Edits to a nanobody modelled against an archaeal NifU family protein

The target is the NifU family SUF system FeS assembly protein, from Archaea.

Target sequence: MSWTYNDEVMDRYQNPVKNGRMDNCDIKIDEASTTCGDKVVLYIKTNGNKIEDMRWEGDGCILSVVSTDLFCENSIGKEIRSIKETDDLAFVENFPVKISPGRINCVLLPLRAFRRGAKEK

Starting nanobody, numbered sequentially along the chain: QVQLVESGGGLVQAGGSLRLSCAASGRTSIIFYMGWFRQAPGKEREFVAAINYYGDSTYYADSVKGRFTISRDNAKNTVYLQMNSLKPEDTAVYYCAADRGFTVSRSDSEYDYWGQGTQVTVSS

Folding the sequences together gives this model.
């Protein structure tokens, strides 16, 4: 593993690119993790069945912040159904830092929020 | 923004081997999958192989399985395609591609970033 990815996790934590509300969103999702206590609000603007933009607000640990911001950025341009069908293990395994079993729920918070709250069409 | 540059193409006799490289630069931390596609003259671009970020999951088209190996070196931000037992039907322009999607795709429409391609010609 390149050490540059540890630096990028901390950089995204300090300078997230999709953090902030979206007043004119099509879908708003509130989600909290009962395991880690973190909360997220996702703001989603759609264009048909694809994500036009996604932003977030919330309180959380480094991993939930980094995961949520990455999730928002990478979802742009992707189909809602494809995102909802993402396997939890696949998402965690591509996260840019290795995740201990006790921290998996922090990483999965945005994916689970999206899967539970996003509607197609 | 992500830039991809392929290298290592050329002319090789049937049965021979060639190794392609794809150097990635820019905002590479958002890339979950890297892959290779190819396009022969008069044909549609087709999937060849893909690899996940950590390199522990690999995916191949049936036509190349057992002959081609995809790998990566994250210290160099480079993905490789080792092509063995080459056949004339492997002749194509080979493209490196990168995908921000959360699951691997074999469809070229799902890949966000593309290189300019490198020619591989296999003679009999």

All structures and binding effects described here are computed predictions, and none is an experimental measurement.

Step 1. Carrying tyrosine in place of Arg27 in CDR1, the binder is predicted to bind far more weakly than the starting design. Arg27 forms a salt bridge with the target's Glu73, although it also lies near the like charge of the target's Arg12. The tyrosine variant has no reliable modelled placement, which suggests that the bridge is worth more than relief from the repulsion. The starting design remains the running best.

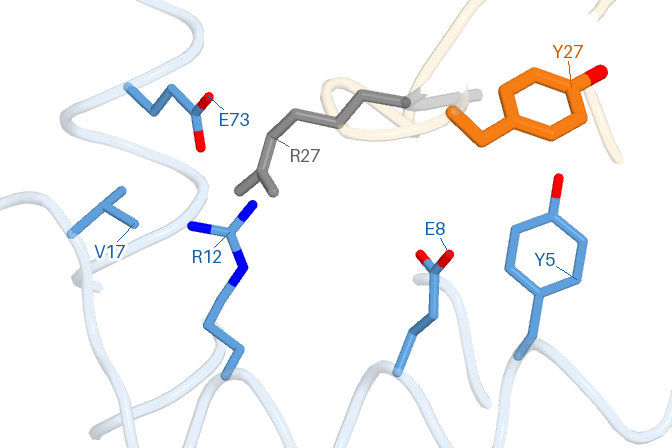
Tyrosine in place of Arg27, overlaid on the starting pose near target Arg12 and Glu73, with the old side chain gray, the new one orange and target residues blue. In every panel, a dashed line is a polar contact in that particular model; the description keeps to bonds found in a majority of the models.

Step 2. With phenylalanine in place of Tyr33 in CDR1 and methionine in place of Phe102 in CDR3, predicted engagement of the target wanes sharply. Tyr33 hydrogen-bonds to the target's Asn94, while Phe102 rests against the target's Phe71, Asn74, Thr86 and Phe91. The edits remove a hydroxyl and an aromatic ring together, and the variant cannot be placed with confidence, so neither can be singled out. Both are dropped.

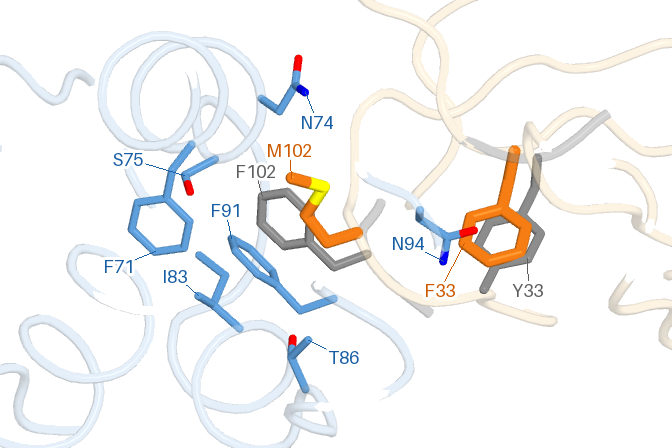
Phenylalanine in place of Tyr33 and methionine in place of Phe102, with target Phe71, Phe91 and Asn94.

Step 3. Per the model, binding after serine in place of Tyr54 in CDR2 and histidine in place of Asp112 in CDR3 moves far below the running best. Tyr54 lies along the target's Glu93, Asn94 and Lys98 and hydrogen-bonds to the backbone of its Phe95 and Val97. Asp112 pairs with the target's Lys78. No dependable complex emerges, and either the shorter side chain or the lost charge could be responsible. Neither edit is kept.

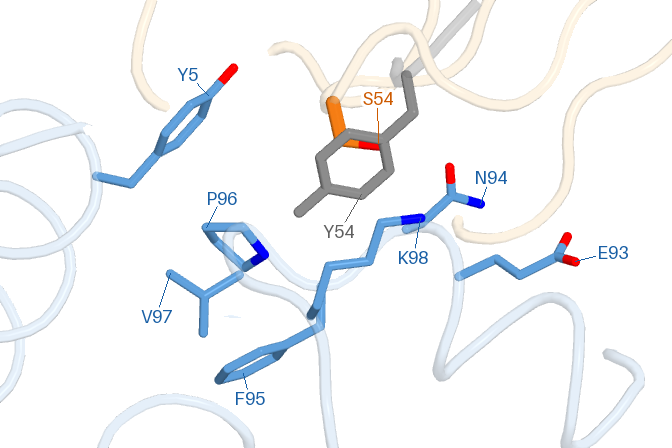
Serine in place of Tyr54, beside the target segment from Glu93 to Lys98.

Step 4. Carrying threonine in place of Tyr33, the binder is greatly impaired in predicted binding, and the edit is discarded. Its position on the target becomes uncertain. Threonine retains a hydroxyl but holds it close to the backbone, probably too far from the target's Asn94 to replace the tyrosine's hydrogen bond. Together with step 2, this suggests that the site needs both reach and a polar tip.

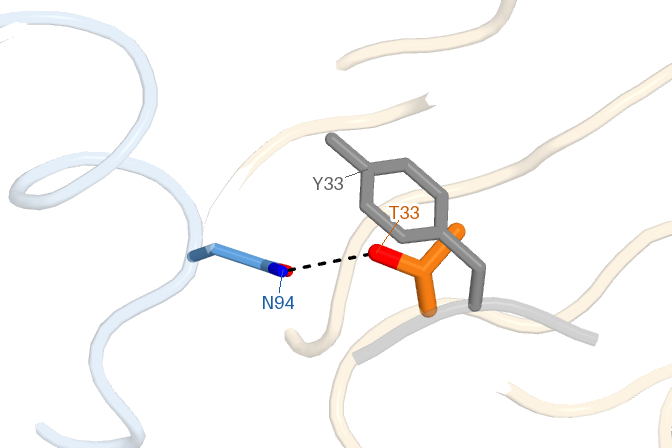
Threonine in place of Tyr33, with target Asn94.

Step 5. With glutamate in place of Asp56 in CDR2, predicted engagement intensifies, and the variant becomes the running best. Asp56 only grazes the target's Lys98, whereas the longer glutamate approaches the like charge of the target's Glu93. Elsewhere, the binder's Ser29 gains a backbone hydrogen bond to the target's Glu8, and the binder's Glu110 loses one to the target's Lys78. These contacts do not clearly explain the gain.

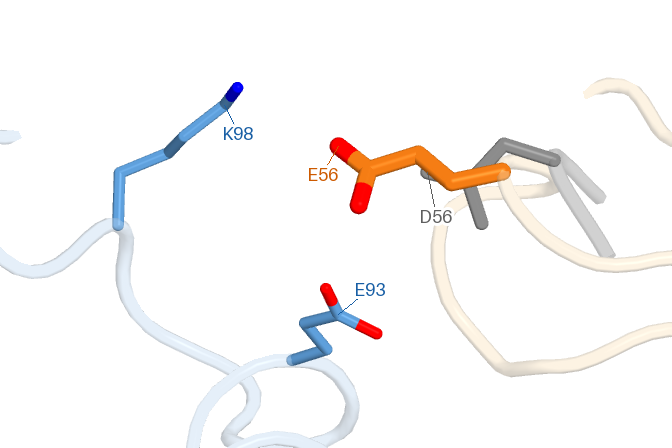
Glutamate in place of Asp56, with target Glu93 and Lys98.

Step 6. Modelled binding after threonine in place of Asp112 moves steeply downward, so the aspartate stays. Its salt bridge with the target's Lys78 gives way to a glancing contact. The effect spreads: the binder's Ser29 lets go of the target's Glu8 and Pro96, which the binder's Tyr54 now contacts. The charge pair may therefore help to orient the whole nanobody, and its loss could also account for step 3.

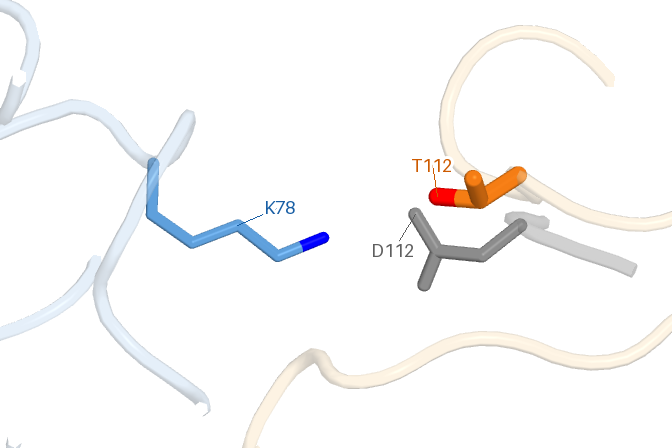
Threonine in place of Asp112, with target Lys78.

Step 7. Carrying aspartate in place of Asn52 in CDR2, the binder is expected to bind much less well than the running best. Asn52 makes only slight contact with the target's Glu93 and Asn94, yet the variant finds no trustworthy placement. Aspartate is nearly the same shape, so the likely cause is a negative charge beside that glutamate, or the loss of the amide's hydrogen-bond donor. Asn52 is retained.

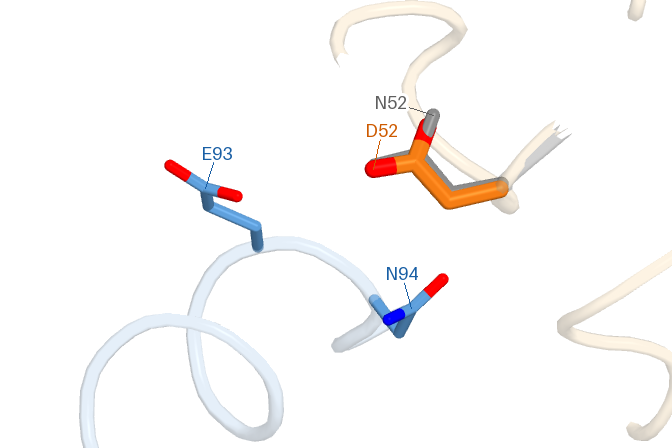
Aspartate in place of Asn52, overlaid on the earlier pose near target Glu93 and Asn94.

Step 8. With tyrosine in place of Phe32 in CDR1 and leucine in place of Phe102, computed engagement falls away steeply. Both rings touch the target's Phe91, with Phe32 also reaching its Leu70 and Asn94, and Phe102 its Phe71, Asn74, Ile83 and Thr86. The variant's binding mode is unresolved. An added hydroxyl or a smaller side chain might each spoil the fit to this largely nonpolar patch, and both edits are set aside.

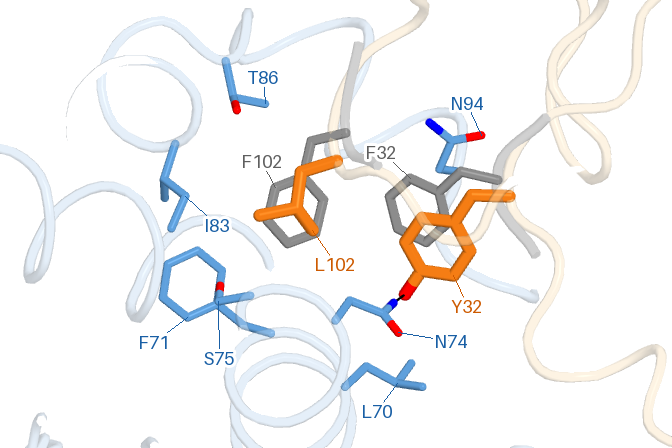
Tyrosine in place of Phe32 and leucine in place of Phe102, with target Leu70, Phe71, Ile83 and Asn94.

Step 9. Per the model, binding after asparagine in place of Tyr54 and threonine in place of Gly101 in CDR3 moves sharply downward. Tyr54 here hydrogen-bonds to the backbone of the target's Phe95 and Lys98, while Gly101 merely brushes the target's Lys78. Asparagine may lack the reach, or a branched threonine may strain CDR3, but with no credible complex the cause stays open. The running best is unchanged.

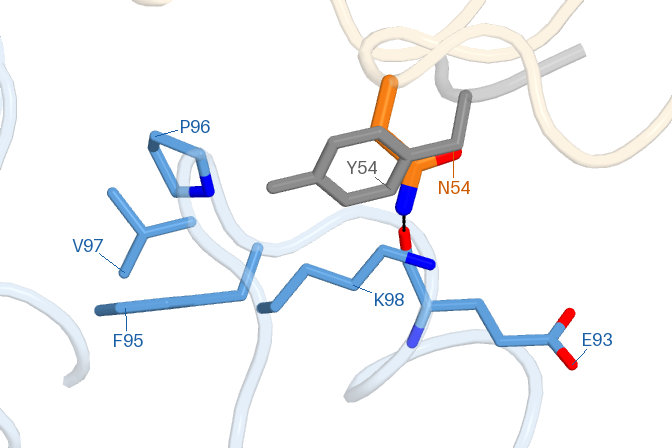
Asparagine in place of Tyr54, with target Glu93, Phe95 and Lys98.

Step 10. Carrying arginine in place of both Tyr54 and Ser57 in CDR2, the binder is improved in predicted binding and becomes the running best. Arg54 hydrogen-bonds to the backbone of the target's Val92, Phe95 and Val97, as suits a guanidinium group that can donate to several carbonyls at once. Arg57 forms a salt bridge with the target's Glu93, which serine scarcely reaches. The binder's Tyr53 also replaces its Ser29 as hydrogen-bond partner of the target's Glu8. This step alone cannot divide the credit between the arginines.

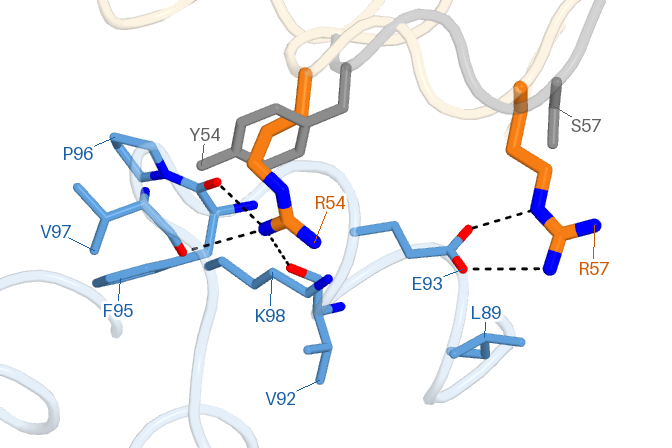
Arginine in place of Tyr54 and Ser57, with target Val92, Glu93, Phe95 and Val97.

Step 11. With isoleucine in place of Tyr53 in CDR2 and glutamate in place of Phe102, predicted engagement wanes severely, and neither edit is kept. Tyr53 lies against the target's Asn94 and Pro96 and offers its Glu8 a hydrogen bond that isoleucine cannot supply. Glutamate brings a charge to the ring's place beside the target's Phe71, Ile83 and Phe91. Either could explain why the model settles on no firm arrangement.

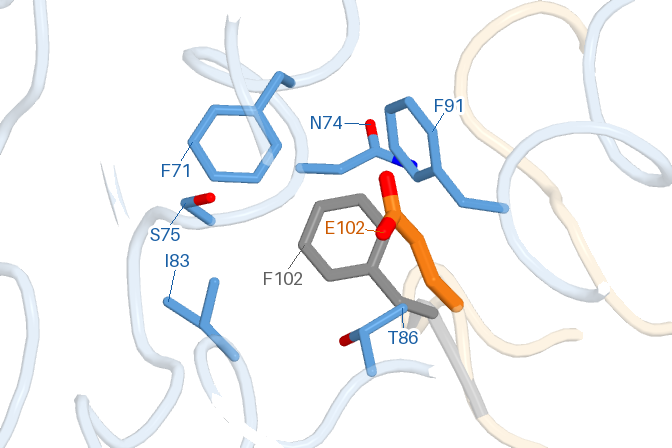
Glutamate in place of Phe102, overlaid on the earlier pose among target Phe71, Ile83 and Phe91.

Step 12. Modelled binding after asparagine in place of Phe102 drops far below the running best, and the ring stays. Asparagine still touches the target's Phe71 and Phe91 and hydrogen-bonds to its Ser75, but gives up its Asn74, Ile83 and Thr86. The binder's Ile30 and Tyr33 also lose their hydrogen bonds to the target's Asn74 and Asn94, respectively. This single edit suggests that a polar bond is poor compensation for broad aromatic contact, in keeping with steps 2, 8 and 11.

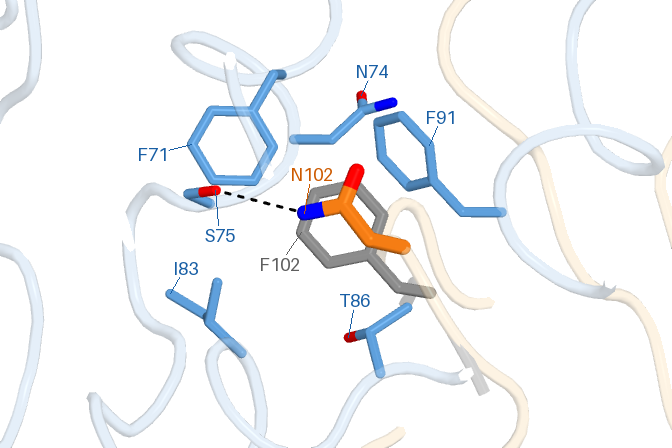
Asparagine in place of Phe102, with target Phe71, Ser75 and Phe91.

Step 13. Carrying glutamate in place of Phe32, the binder is strongly impaired in predicted binding, and the edit is discarded. Contact with the target's Asn94 is exchanged for a hydrogen bond to its Asn74. The binder's Asn52 gains a bond to Asn94, but its Tyr53 and Arg100 lose backbone bonds to the target's Asn94 and Asn74, respectively. A carboxylate is probably costly to bury here and appears to unsettle its neighbors.

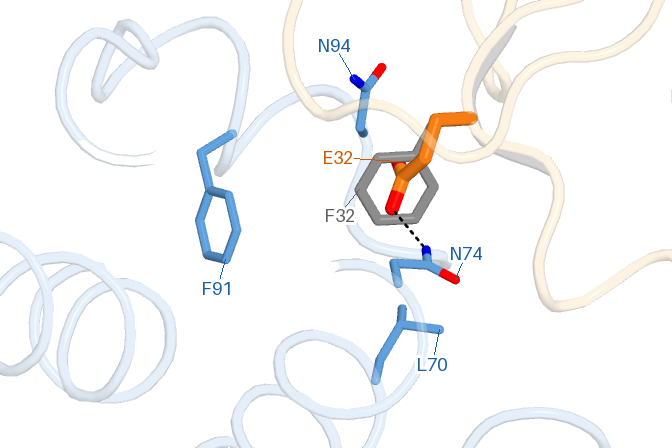
Glutamate in place of Phe32, with target Leu70, Asn74 and Asn94.

Step 14. With serine in place of Arg57, predicted engagement persists essentially unchanged, and the running best keeps its arginine. A hydrogen bond to the target's Glu93 takes over from the salt bridge. Since this edit undoes half of step 10 at no evident cost, the gain there probably comes mainly from the binder's Arg54.

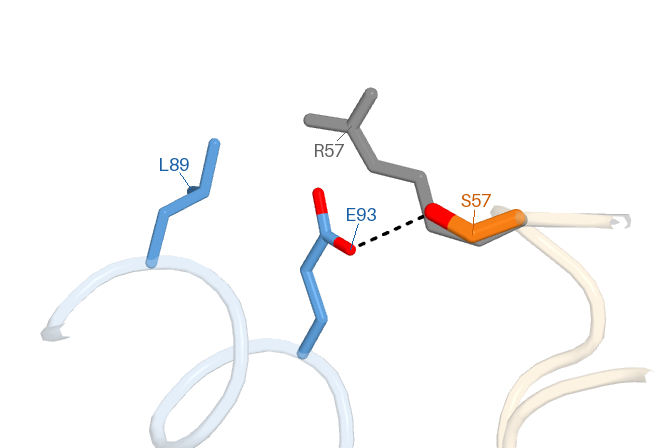
Serine in place of Arg57, with target Leu89 and Glu93.

Step 15. Per the model, binding after methionine in place of Phe32 moves upward, giving a new running best. In the preceding design the ring rests only on the target's Asn94, whereas methionine reaches its Leu70 as well. The binder's Glu56 also gains a salt bridge with the target's Lys98. A flexible nonpolar chain may fit this site better than a rigid ring, without the burial penalty inferred for glutamate.

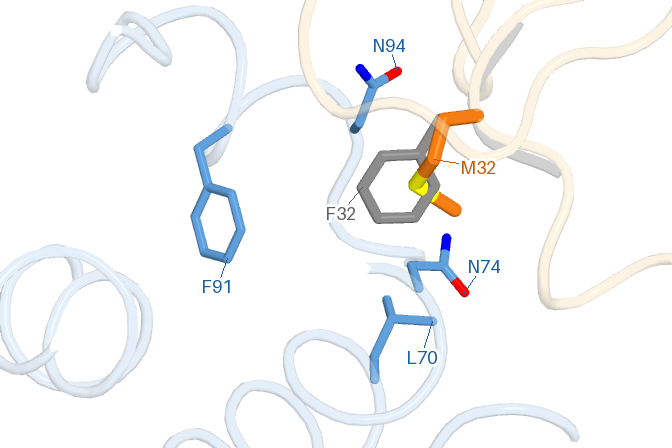
Methionine in place of Phe32, with target Leu70 and Asn94.

Step 16. Carrying arginine in place of Tyr53 and tryptophan in place of Gly101, the binder is improved in predicted binding, and both edits go forward. Arg53 turns the hydrogen bond with the target's Glu8 into a salt bridge while keeping the contacts with its Asn94 and Pro96. Where glycine offers almost nothing, Trp101 spreads over the target's Asn74, Ser75, Lys78 and Ile83 and hydrogen-bonds to its Thr86. The gain comes despite the loss of salt bridges from the binder's Glu56 and Asp99 to the target's Lys98 and Lys78. Both edits plausibly help, but neither is tested alone.

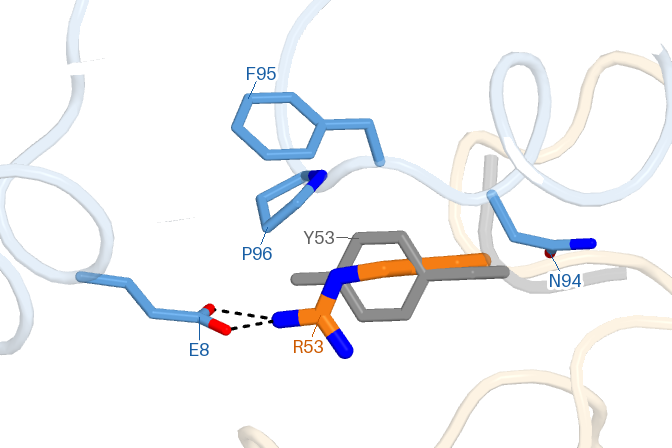
Arginine in place of Tyr53, with target Glu8, Asn94 and Pro96.

Step 17. With serine in place of Arg54, computed engagement holds about level, and the running best keeps the arginine. Serine makes no lasting contact with the target, so the backbone hydrogen bonds along its Val92 to Val97 segment disappear. The binder's Glu56 regains the target's Lys98, while its Ser29 loses a hydrogen bond to the target's Arg12. The contacts do not fully explain this tolerance, though the edits of steps 15 and 16 may make position 54 less important.

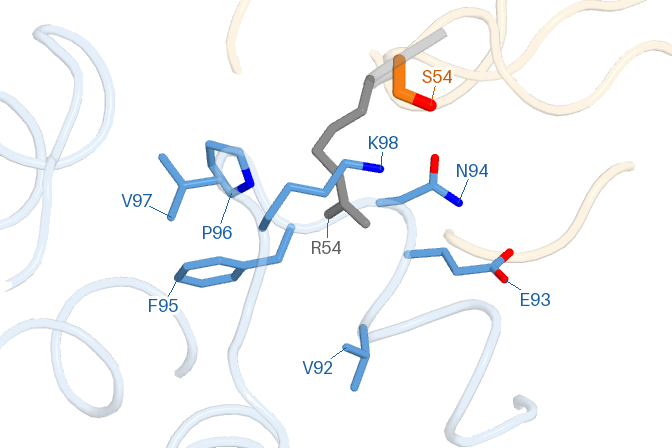
Serine in place of Arg54, beside the target segment from Val92 to Lys98.

The best design overall is that of step 16, which has a confidently modelled interface and is predicted to bind far better than the start. It carries Met32, Arg53, Arg54, Glu56, Arg57 and Trp101.

Final sequence: QVQLVESGGGLVQAGGSLRLSCAASGRTSIIMYMGWFRQAPGKEREFVAAINRRGERTYYADSVKGRFTISRDNAKNTVYLQMNSLKPEDTAVYYCAADRWFTVSRSDSEYDYWGQGTQVTVSS

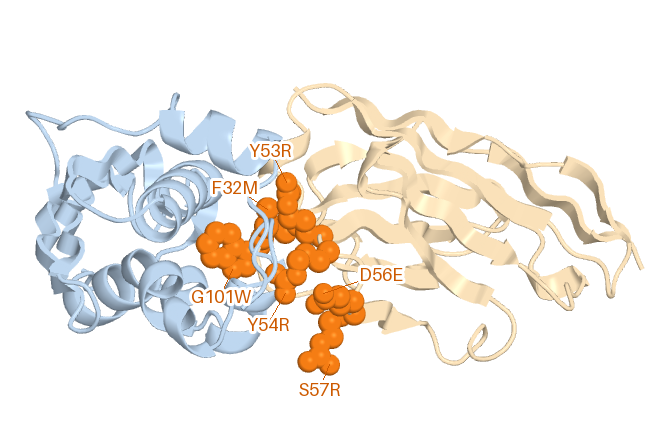
The whole final complex, with the target pale blue, the binder pale orange and the side chains that differ from the start as orange spheres.

The predictions favor nonpolar cover for the target's patch around Leu70, Phe71, Ile83 and Phe91: phenylalanine at binder position 102, flexible methionine at 32 and, on the evidence of a paired edit, tryptophan at 101. Hydrogen bonds to the target's Asn74 and Asn94 support this core, coming from the binder's backbone and from the long, polar-tipped Tyr33.

Around the core, the predictions favor complementary charges: binder Arg27 for target Glu73 and, again from a paired edit, binder Arg53 for target Glu8. Binder Asp112 is worth preserving, although its bridge to target Lys78 is seen only in earlier designs. Glutamate is preferred to aspartate at binder position 56 for unclear reasons, while 57 accepts serine or arginine, as does 54 once the other edits are present. The changes to avoid are a negative charge at binder position 32 or 52, a small polar residue at 102, a shortened side chain at 33, and removal of the charge at 27 or 112.